# Reading a minibinder's interface with an ATPase

The starting design is a 64-residue minibinder with three helices: MRTKKEIADLYSEEYFYHPGDEEFMQDFLREQGLEVPEDLEEAKKAFAEEQTRVFKEVFEEEDQ

Its target is a Hyphomonadaceae ATPase, or possibly one domain of it: MRDRRRIVISGCSSGGKSSLLGELSARGYHTVEEPGRNIVREALATGGDALPWINPEAFVRKAIEYAHETLHAVANLDAPVFFDRSAVDALAHFERLSISAPPELKAIGEACLYSNPVFFAPPWEALYEQDDERPLPFDIAVLEYQWLRHAYPKRGYAIIDLPKASVATRADFMLRALGLTLTKKT

A model of the two together, with the target as the first chain:
């Protein structure tokens, strides 16, 4: 049976998403990384100003374009693909900047369609306390989570919170919820 | 203690989702051993200059 699900993992920063994407990739699943680092690299290489600390509006525009391009690149792949964030994250970020997205860019972002459900890395205080240099980020992570938890249902997505557990347990939980468990032996 | 690369990665993701967090910018400058300007616009400029410098170094090391 063909499976063209485009599964988003979103939620708060530092909630373990990078490790989870790495675990899914190690298990042989297709993954797409979040756009921020690539946008910064391109801006520095070209002398552009799409850096979040220079021109945050331009940075978010690039994030929407990246989301559209990466979703299009896998449109015909007959396998599930896991995304580290989505166009919805970028659209929500415009709202947090109090900036009106140009109508054409908003249309591009809204045309990026993903699978239900979306999985969220919840704020996890014990995990943040292990990073003792960042006590302030937890309050910010809670606000980020709440903004995103608002943005996804507005667009028809159901959210499942990942358990506060090991990377392997989180991956097992997600794959079980998607019906993708134990169909491979290698 | 975080490496320079880890710090740069953290700040790019957090700034993407939390731009204009004054305390975050000031804490970064203090961590780098830089003066923290009292004027917000000067602090933003100092932060932007240091972030640009750090990311250039990180990407240059990766390209080596």
């Amino acid at each position: 049976m063909r499976d063209r699900r485009r599964i988003v993992i979103s939620g708060c920063s530092s909630g373990g998403k990078s490790s989870l994407l790495g675990e899914l990739s190690a298990r042989g699943y297709h993954t797409v990384e979040e756009p921020g680092r690539n946008i910064v690299r391109e801006a520095l290489a070209t002398g552009g100003d799409a850096l979040p600390w220079i021109n945050p509006e331009a940075f978010v525009r690039k994030a929407i374009e990246y989301a559209h391009e990466t979703l299009h690149a896998v449109a015909n792949l007959d396998a599930p693909v896991f995304f580290d964030r989505s166009a919805v994250d970028a659209l929500a970020h415009f709202e947090r900047l109090s900036i009106s997205a140009p109508p054409e860019l908003k249309a591009i972002g809204e045309a990026c369609l993903y699978s239900n459900p979306v999985f969220f890395a919840p704020p996890w205080e014990a995990l943040y306390e292990q990073d003792d240099e960042r006590p302030l980020p937890f309050d910010i992570a809670v606000l980020e989570y709440q903004w995103l938890r608002h943005a996804y249902p507005k667009r028809g997505y159901a959210i499942i919170d990942l358990p506060k557990a090991s990377v392997a347990t989180r991956a097992d939980f997600m794959l079980r919820a998607l019906g993708l468990t134990l169909t491979k032996k290698t | 203690m975080r490496t320079k690369k880890e710090i740069a990665d953290l700040y790019s993701e957090e700034y993407f989702y939390h731009p204009g967090d004054e305390e975050f910018m000031q804490d970064f400058l203090r961590e780098q051993g830089l003066e923290v300007p009292e004027d917000l616009e000067e602090a933003k400029k100092a932060f932007a200059e240091e972030q640009t410098r750090v990311f250039k170094e990180v990407f240059e090391e990766e390209d080596q």

The binder's helix 3 lies along target R37, V40, R41, L44 and W53. Helix 1 also meets R37, and the aromatic loop after it reaches target W53, H93 and R96. All structures and outcomes here are computed predictions, not measurements. Edited positions always belong to the binder.

## The aromatic loop and helices 1 and 3

Problem: What's the binding outcome of F to N at position 16 and F to H at position 55?

Solution: A predicted reduction. Loop residue F16 originally rests against target F59 and A63, and helix 3's F55 against target V40 and W53. This candidate cannot be placed reliably, perhaps because polar replacements suit those hydrophobic surfaces poorly.

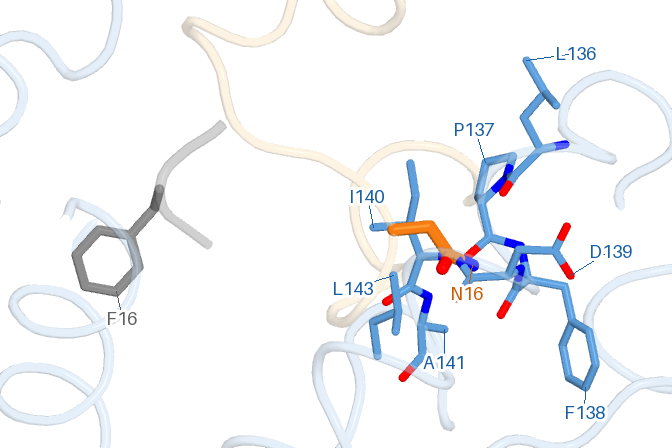
F to N at position 16, overlaid on the earlier pose, with the old side chain gray, the new orange, and target residues including F138 and I140 blue. Each close-up shows one of several predicted models, with close polar atoms joined by dashes; the description keeps to bonds found in a majority of the models.

Problem: Do Y to M at position 15 and T to F at position 52 reduce affinity?

Solution: Yes, predicted affinity falls sharply. Binder Y15 lies against target P52 and W53, while binder T52 hydrogen-bonds to W53. The new pose is uncertain, but phenylalanine lacks threonine's hydrogen-bonding hydroxyl, which may contribute.

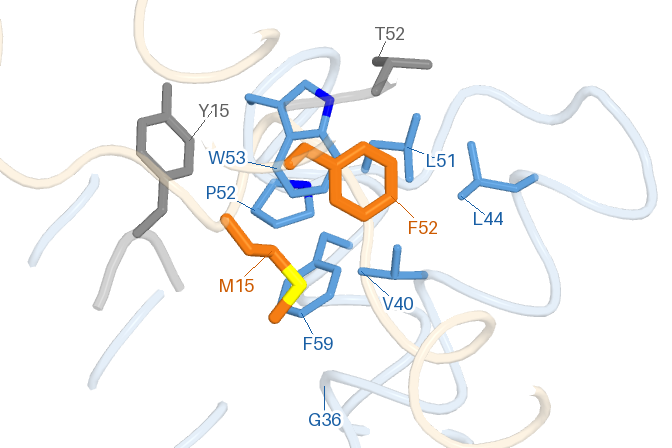
Y to M at position 15 and T to F at position 52, overlaid near target P52 and W53.

Problem: Do F to V at position 55 and F to W at position 59 loosen the binder's hold?

Solution: Yes, the modelled hold weakens. Binder F59 normally nestles among target R37, V40, R41 and L44. Enlarging it while shrinking its helical neighbour may spoil the fit, though no dependable pose confirms this.

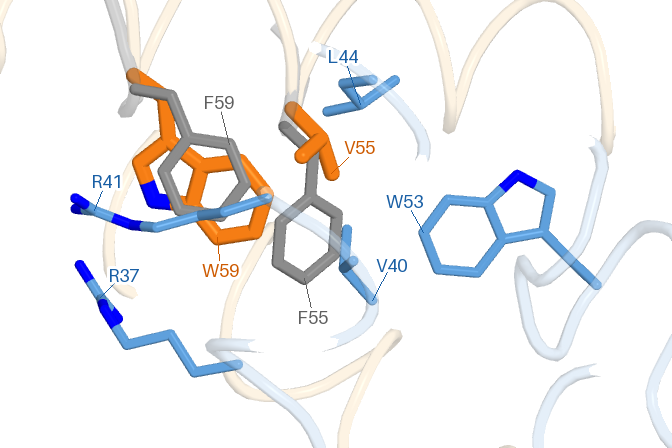
F to V at position 55 and F to W at position 59, with target V40, L44 and W53.

Problem: Do D to P at position 9 and K to L at position 56 make the association less stable?

Solution: Yes, predicted stability drops greatly. Binder D9 starts with a salt bridge to target R37, and binder K56 touches target L44. The new contacts are unresolved, but proline lacks a backbone amide hydrogen and could distort helix 1.

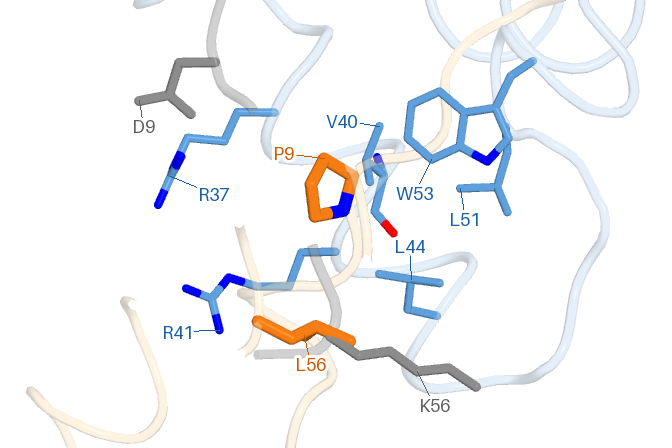
D to P at position 9 and K to L at position 56, overlaid near target R37 and L44.

Problem: What comes of E to D at position 14 and F to Y at position 16?

Solution: No meaningful shift in predicted binding. Binder Y16 trades target F59 and A63 for A92, H93 and a hydrogen bond to D89's backbone. Position 14, previously grazing target S14 and P137, now brings its negative charge near target E144, which binder H18 stops touching. Gains and losses may cancel.

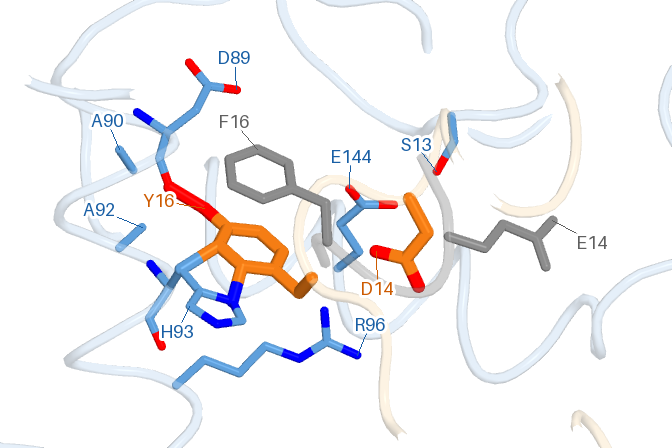
E to D at position 14 and F to Y at position 16, with target D89, H93 and E144.

Problem: Do D to W at position 9 and A to M at position 48 lower affinity?

Solution: No, predicted affinity stays about level. Binder W9 leans on target R37 in place of the salt bridge, and the longer M48 reaches target I54 as well as W53. The pose shifts, and binder H18 loses its hydrogen bond to target R96, possibly offsetting the added packing.

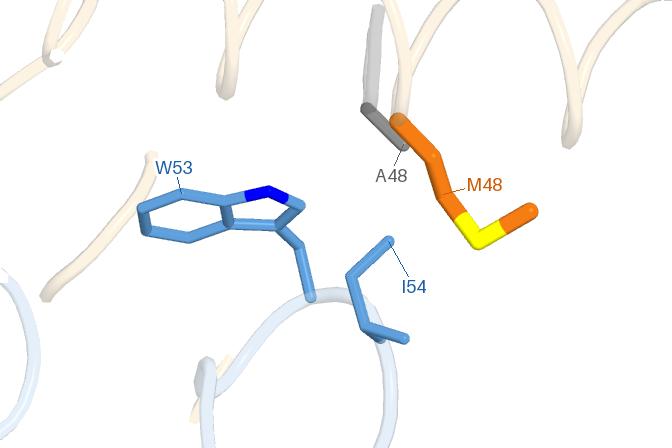
A to M at position 48, with target W53 and I54.

## Helix 3

Problem: Do T to I at position 52 and F to L at position 55 weaken the hold?

Solution: Yes, a weaker hold is expected. Isoleucine's side chain cannot reproduce threonine's hydrogen bond to target W53, and leucine removes the ring lying against target V40 and W53. Either could matter, and the candidate's placement is uncertain.

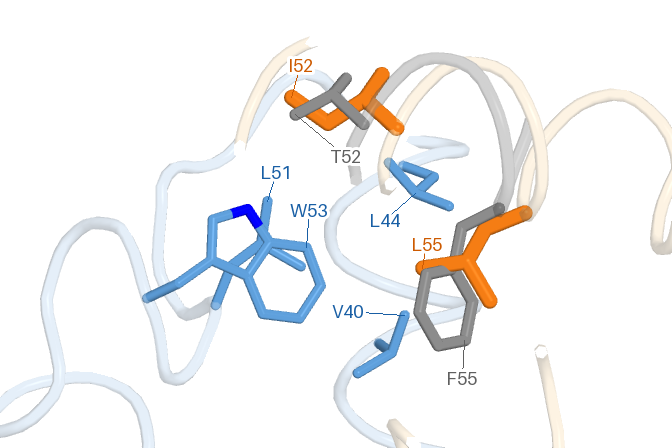
T to I at position 52 and F to L at position 55, with target V40 and W53.

Problem: Do A to V at position 48 and E to H at position 62 destabilize the association?

Solution: Yes, it is predicted to be far less stable. Binder A48 sits against target W53, and binder E62 forms salt bridges with target R37 and R41. No reliable pose emerges, but the lost negative charge and valine's lower helix propensity are plausible causes.

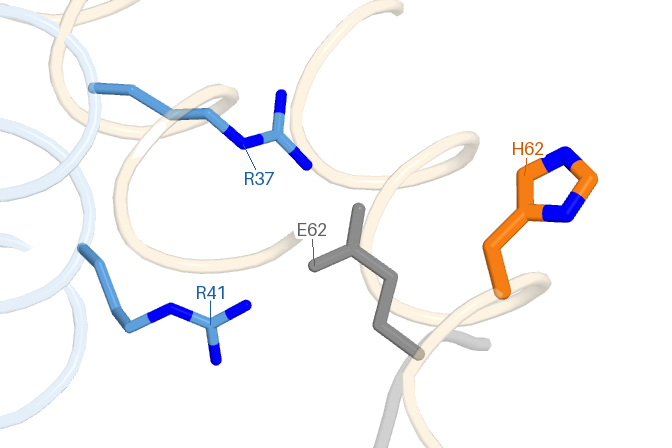
E to H at position 62, overlaid near target R37 and R41.

## The loop together with helix 3

Problem: What's the outcome of Y to W at position 17 and T to Q at position 52?

Solution: A large reduction in predicted binding. Binder Y17 hydrogen-bonds to target R85 and touches H93 and E144, while binder T52 bonds to target W53. The larger replacements may not fit, though their contacts cannot be assigned.

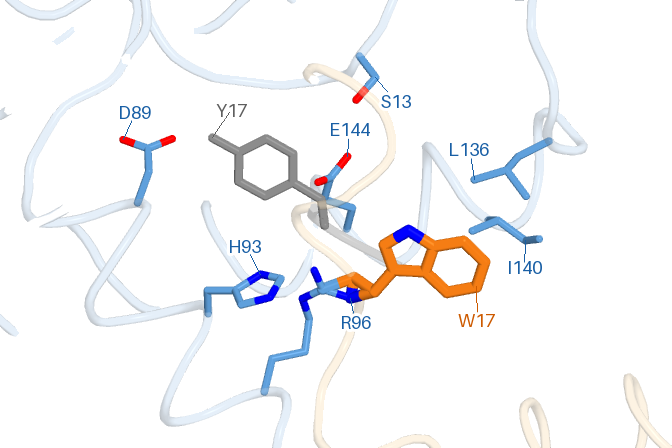
Y to W at position 17, with target H93, R96 and E144.

Problem: Do F to P at position 16 and V to Y at position 58 reduce affinity?

Solution: Yes, computed affinity falls steeply. Binder V58 only brushes target R37, whereas binder F16 supplies ring packing and a backbone hydrogen bond to target H93. Proline removes the aromatic ring and may reshape the loop, but there is no trustworthy pose to check.

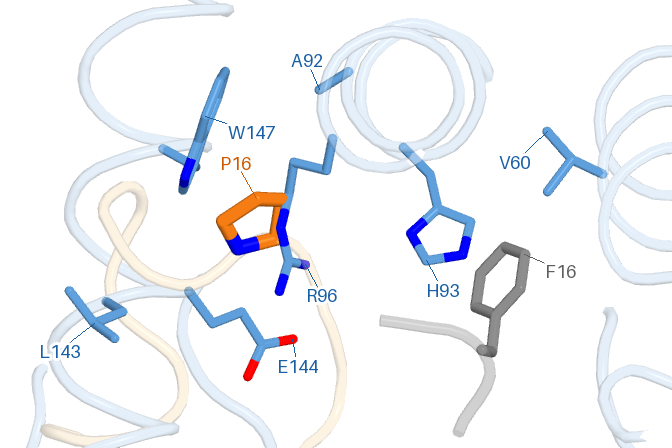
F to P at position 16, overlaid near target H93 and R96.

Problem: Do Y to F at position 17 and Q to M at position 51 loosen the hold?

Solution: No, the predicted hold becomes firmer, and this candidate replaces the start as the best design so far. Without the hydroxyl, binder F17 loses the hydrogen bond to target R85 and only grazes H93 and R96. Binder M51 meets target W53 as glutamine did. Elsewhere, binder S12 gains contact with target R37, and binder R2 loses its salt bridge to target D131. These contacts do not readily explain the gain.

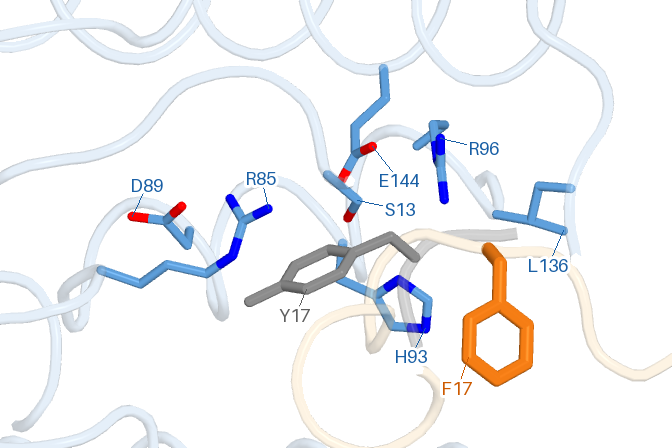
Y to F at position 17, with target R85, H93 and R96.

Problem: Do K to V at position 56 and F to Q at position 59 make the association less stable?

Solution: Yes, modelled stability declines. Both original side chains touch target L44, and the ring also covers target R37, V40 and R41. The new pose is unclear, but shorter valine and polar glutamine may cover this patch less well.

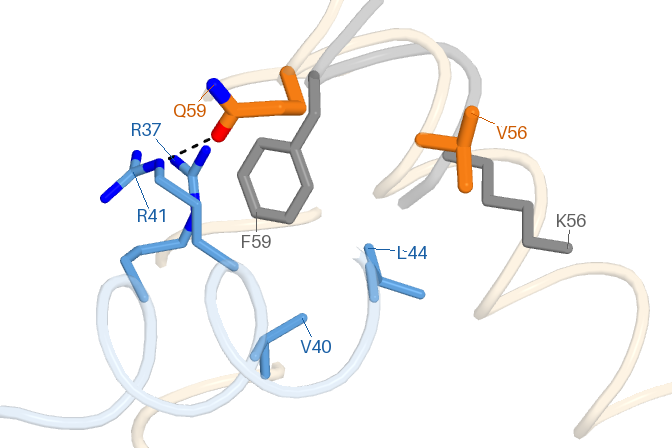
K to V at position 56 and F to Q at position 59, with target V40 and L44.

Problem: How does binding respond to E to K at position 14 and E to S at position 62?

Solution: With a predicted reduction. In the best design so far, binder E14 hydrogen-bonds to target S13 near the like-charged E144. Lysine might ease that repulsion, but serine cannot keep position 62's salt bridges to target R37 and R41. The actual new contacts remain uncertain.

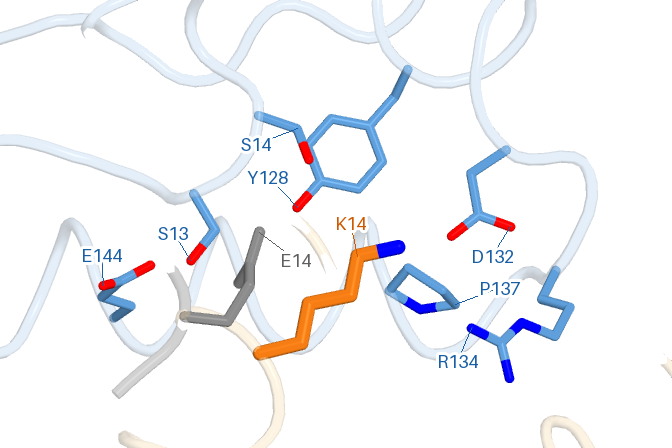
E to K at position 14, with target S13 and E144.

## Across the three helices

Problem: Do E to L at position 22 and F to M at position 55 lower affinity?

Solution: No, predicted affinity rises greatly, and both edits join the best design so far. Position 22, in helix 2, has no consistent target contact before or after. Binder M55 only skims target L44 and W53, where phenylalanine pressed against V40 and W53. The pose shifts, bringing binder S12, H18 and P19 against target W53, I140 and L97, respectively. This repositioning may explain the gain, but neither edit can be credited alone.

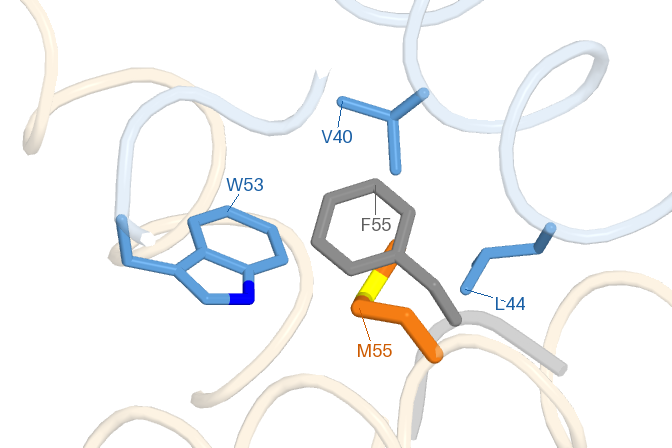
F to M at position 55, with target V40, L44 and W53.

Problem: Do L to E at position 10 and M to Q at position 51 weaken the hold?

Solution: No, the predicted hold tightens, and both edits are kept. In helix 1, position 10 moves from target P135 to R134, whose positive charge may suit glutamate, although no salt bridge appears. The restored binder Q51 still touches target W53. As the pose shifts, binder E13 gains a hydrogen bond to target S13, while binder R2 leaves target E133.

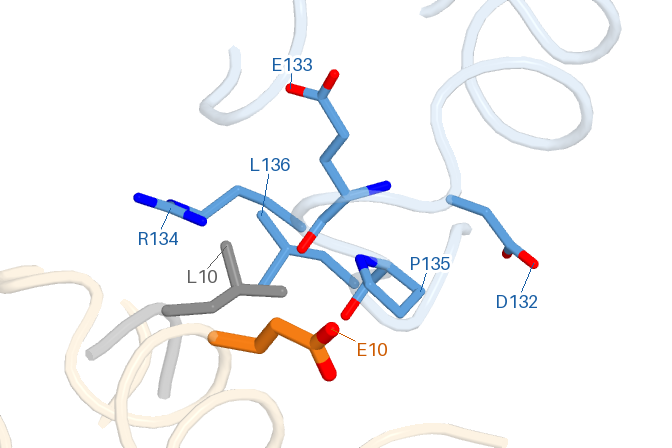
L to E at position 10, with target R134 and P135.

## The whole interface

The best design overall, predicted to bind far better than the start, carries the new residues E10, F17, L22 and M55: MRTKKEIADEYSEEYFFHPGDLEFMQDFLREQGLEVPEDLEEAKKAFAEEQTRVMKEVFEEEDQ

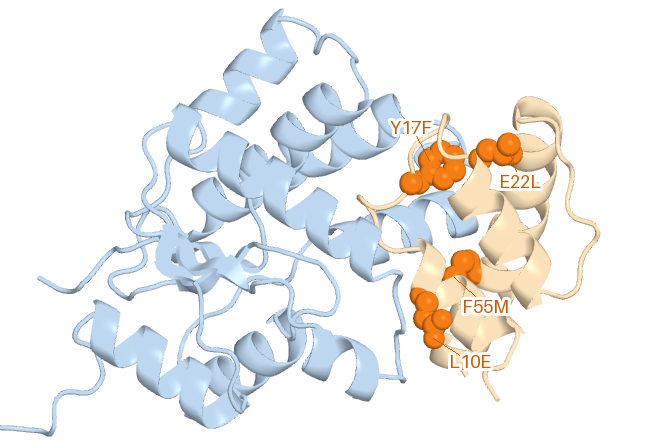
The final complex, with the target pale blue, the binder pale orange and side chains differing from the start as orange spheres.

The predictions favor an aromatic binder loop, though its partners can change. In the final pose, Y15 lies against target R85, D89, A90 and H93, binder F16 against target S13, I140, A141 and E144, and binder F17 against target P52 and W53. All three backbones hydrogen-bond to target R96.

On helix 3, they favor surrounding target W53 with binder F47, Q51, flexible M55 and the small, hydrogen-bonding T52. Farther along, long K56 and aromatic F59 cover the patch around target L44, while the binder's acidic E62 and D63 pair with target R37 and R41.

Because every edit comes paired, the cautions are inferences. The predictions argue against proline at binder position 9 or 16, losing the aromatic ring at 15, 16 or 59, tryptophan at 17 or 59, replacing T52, and removing the negative charge at 62.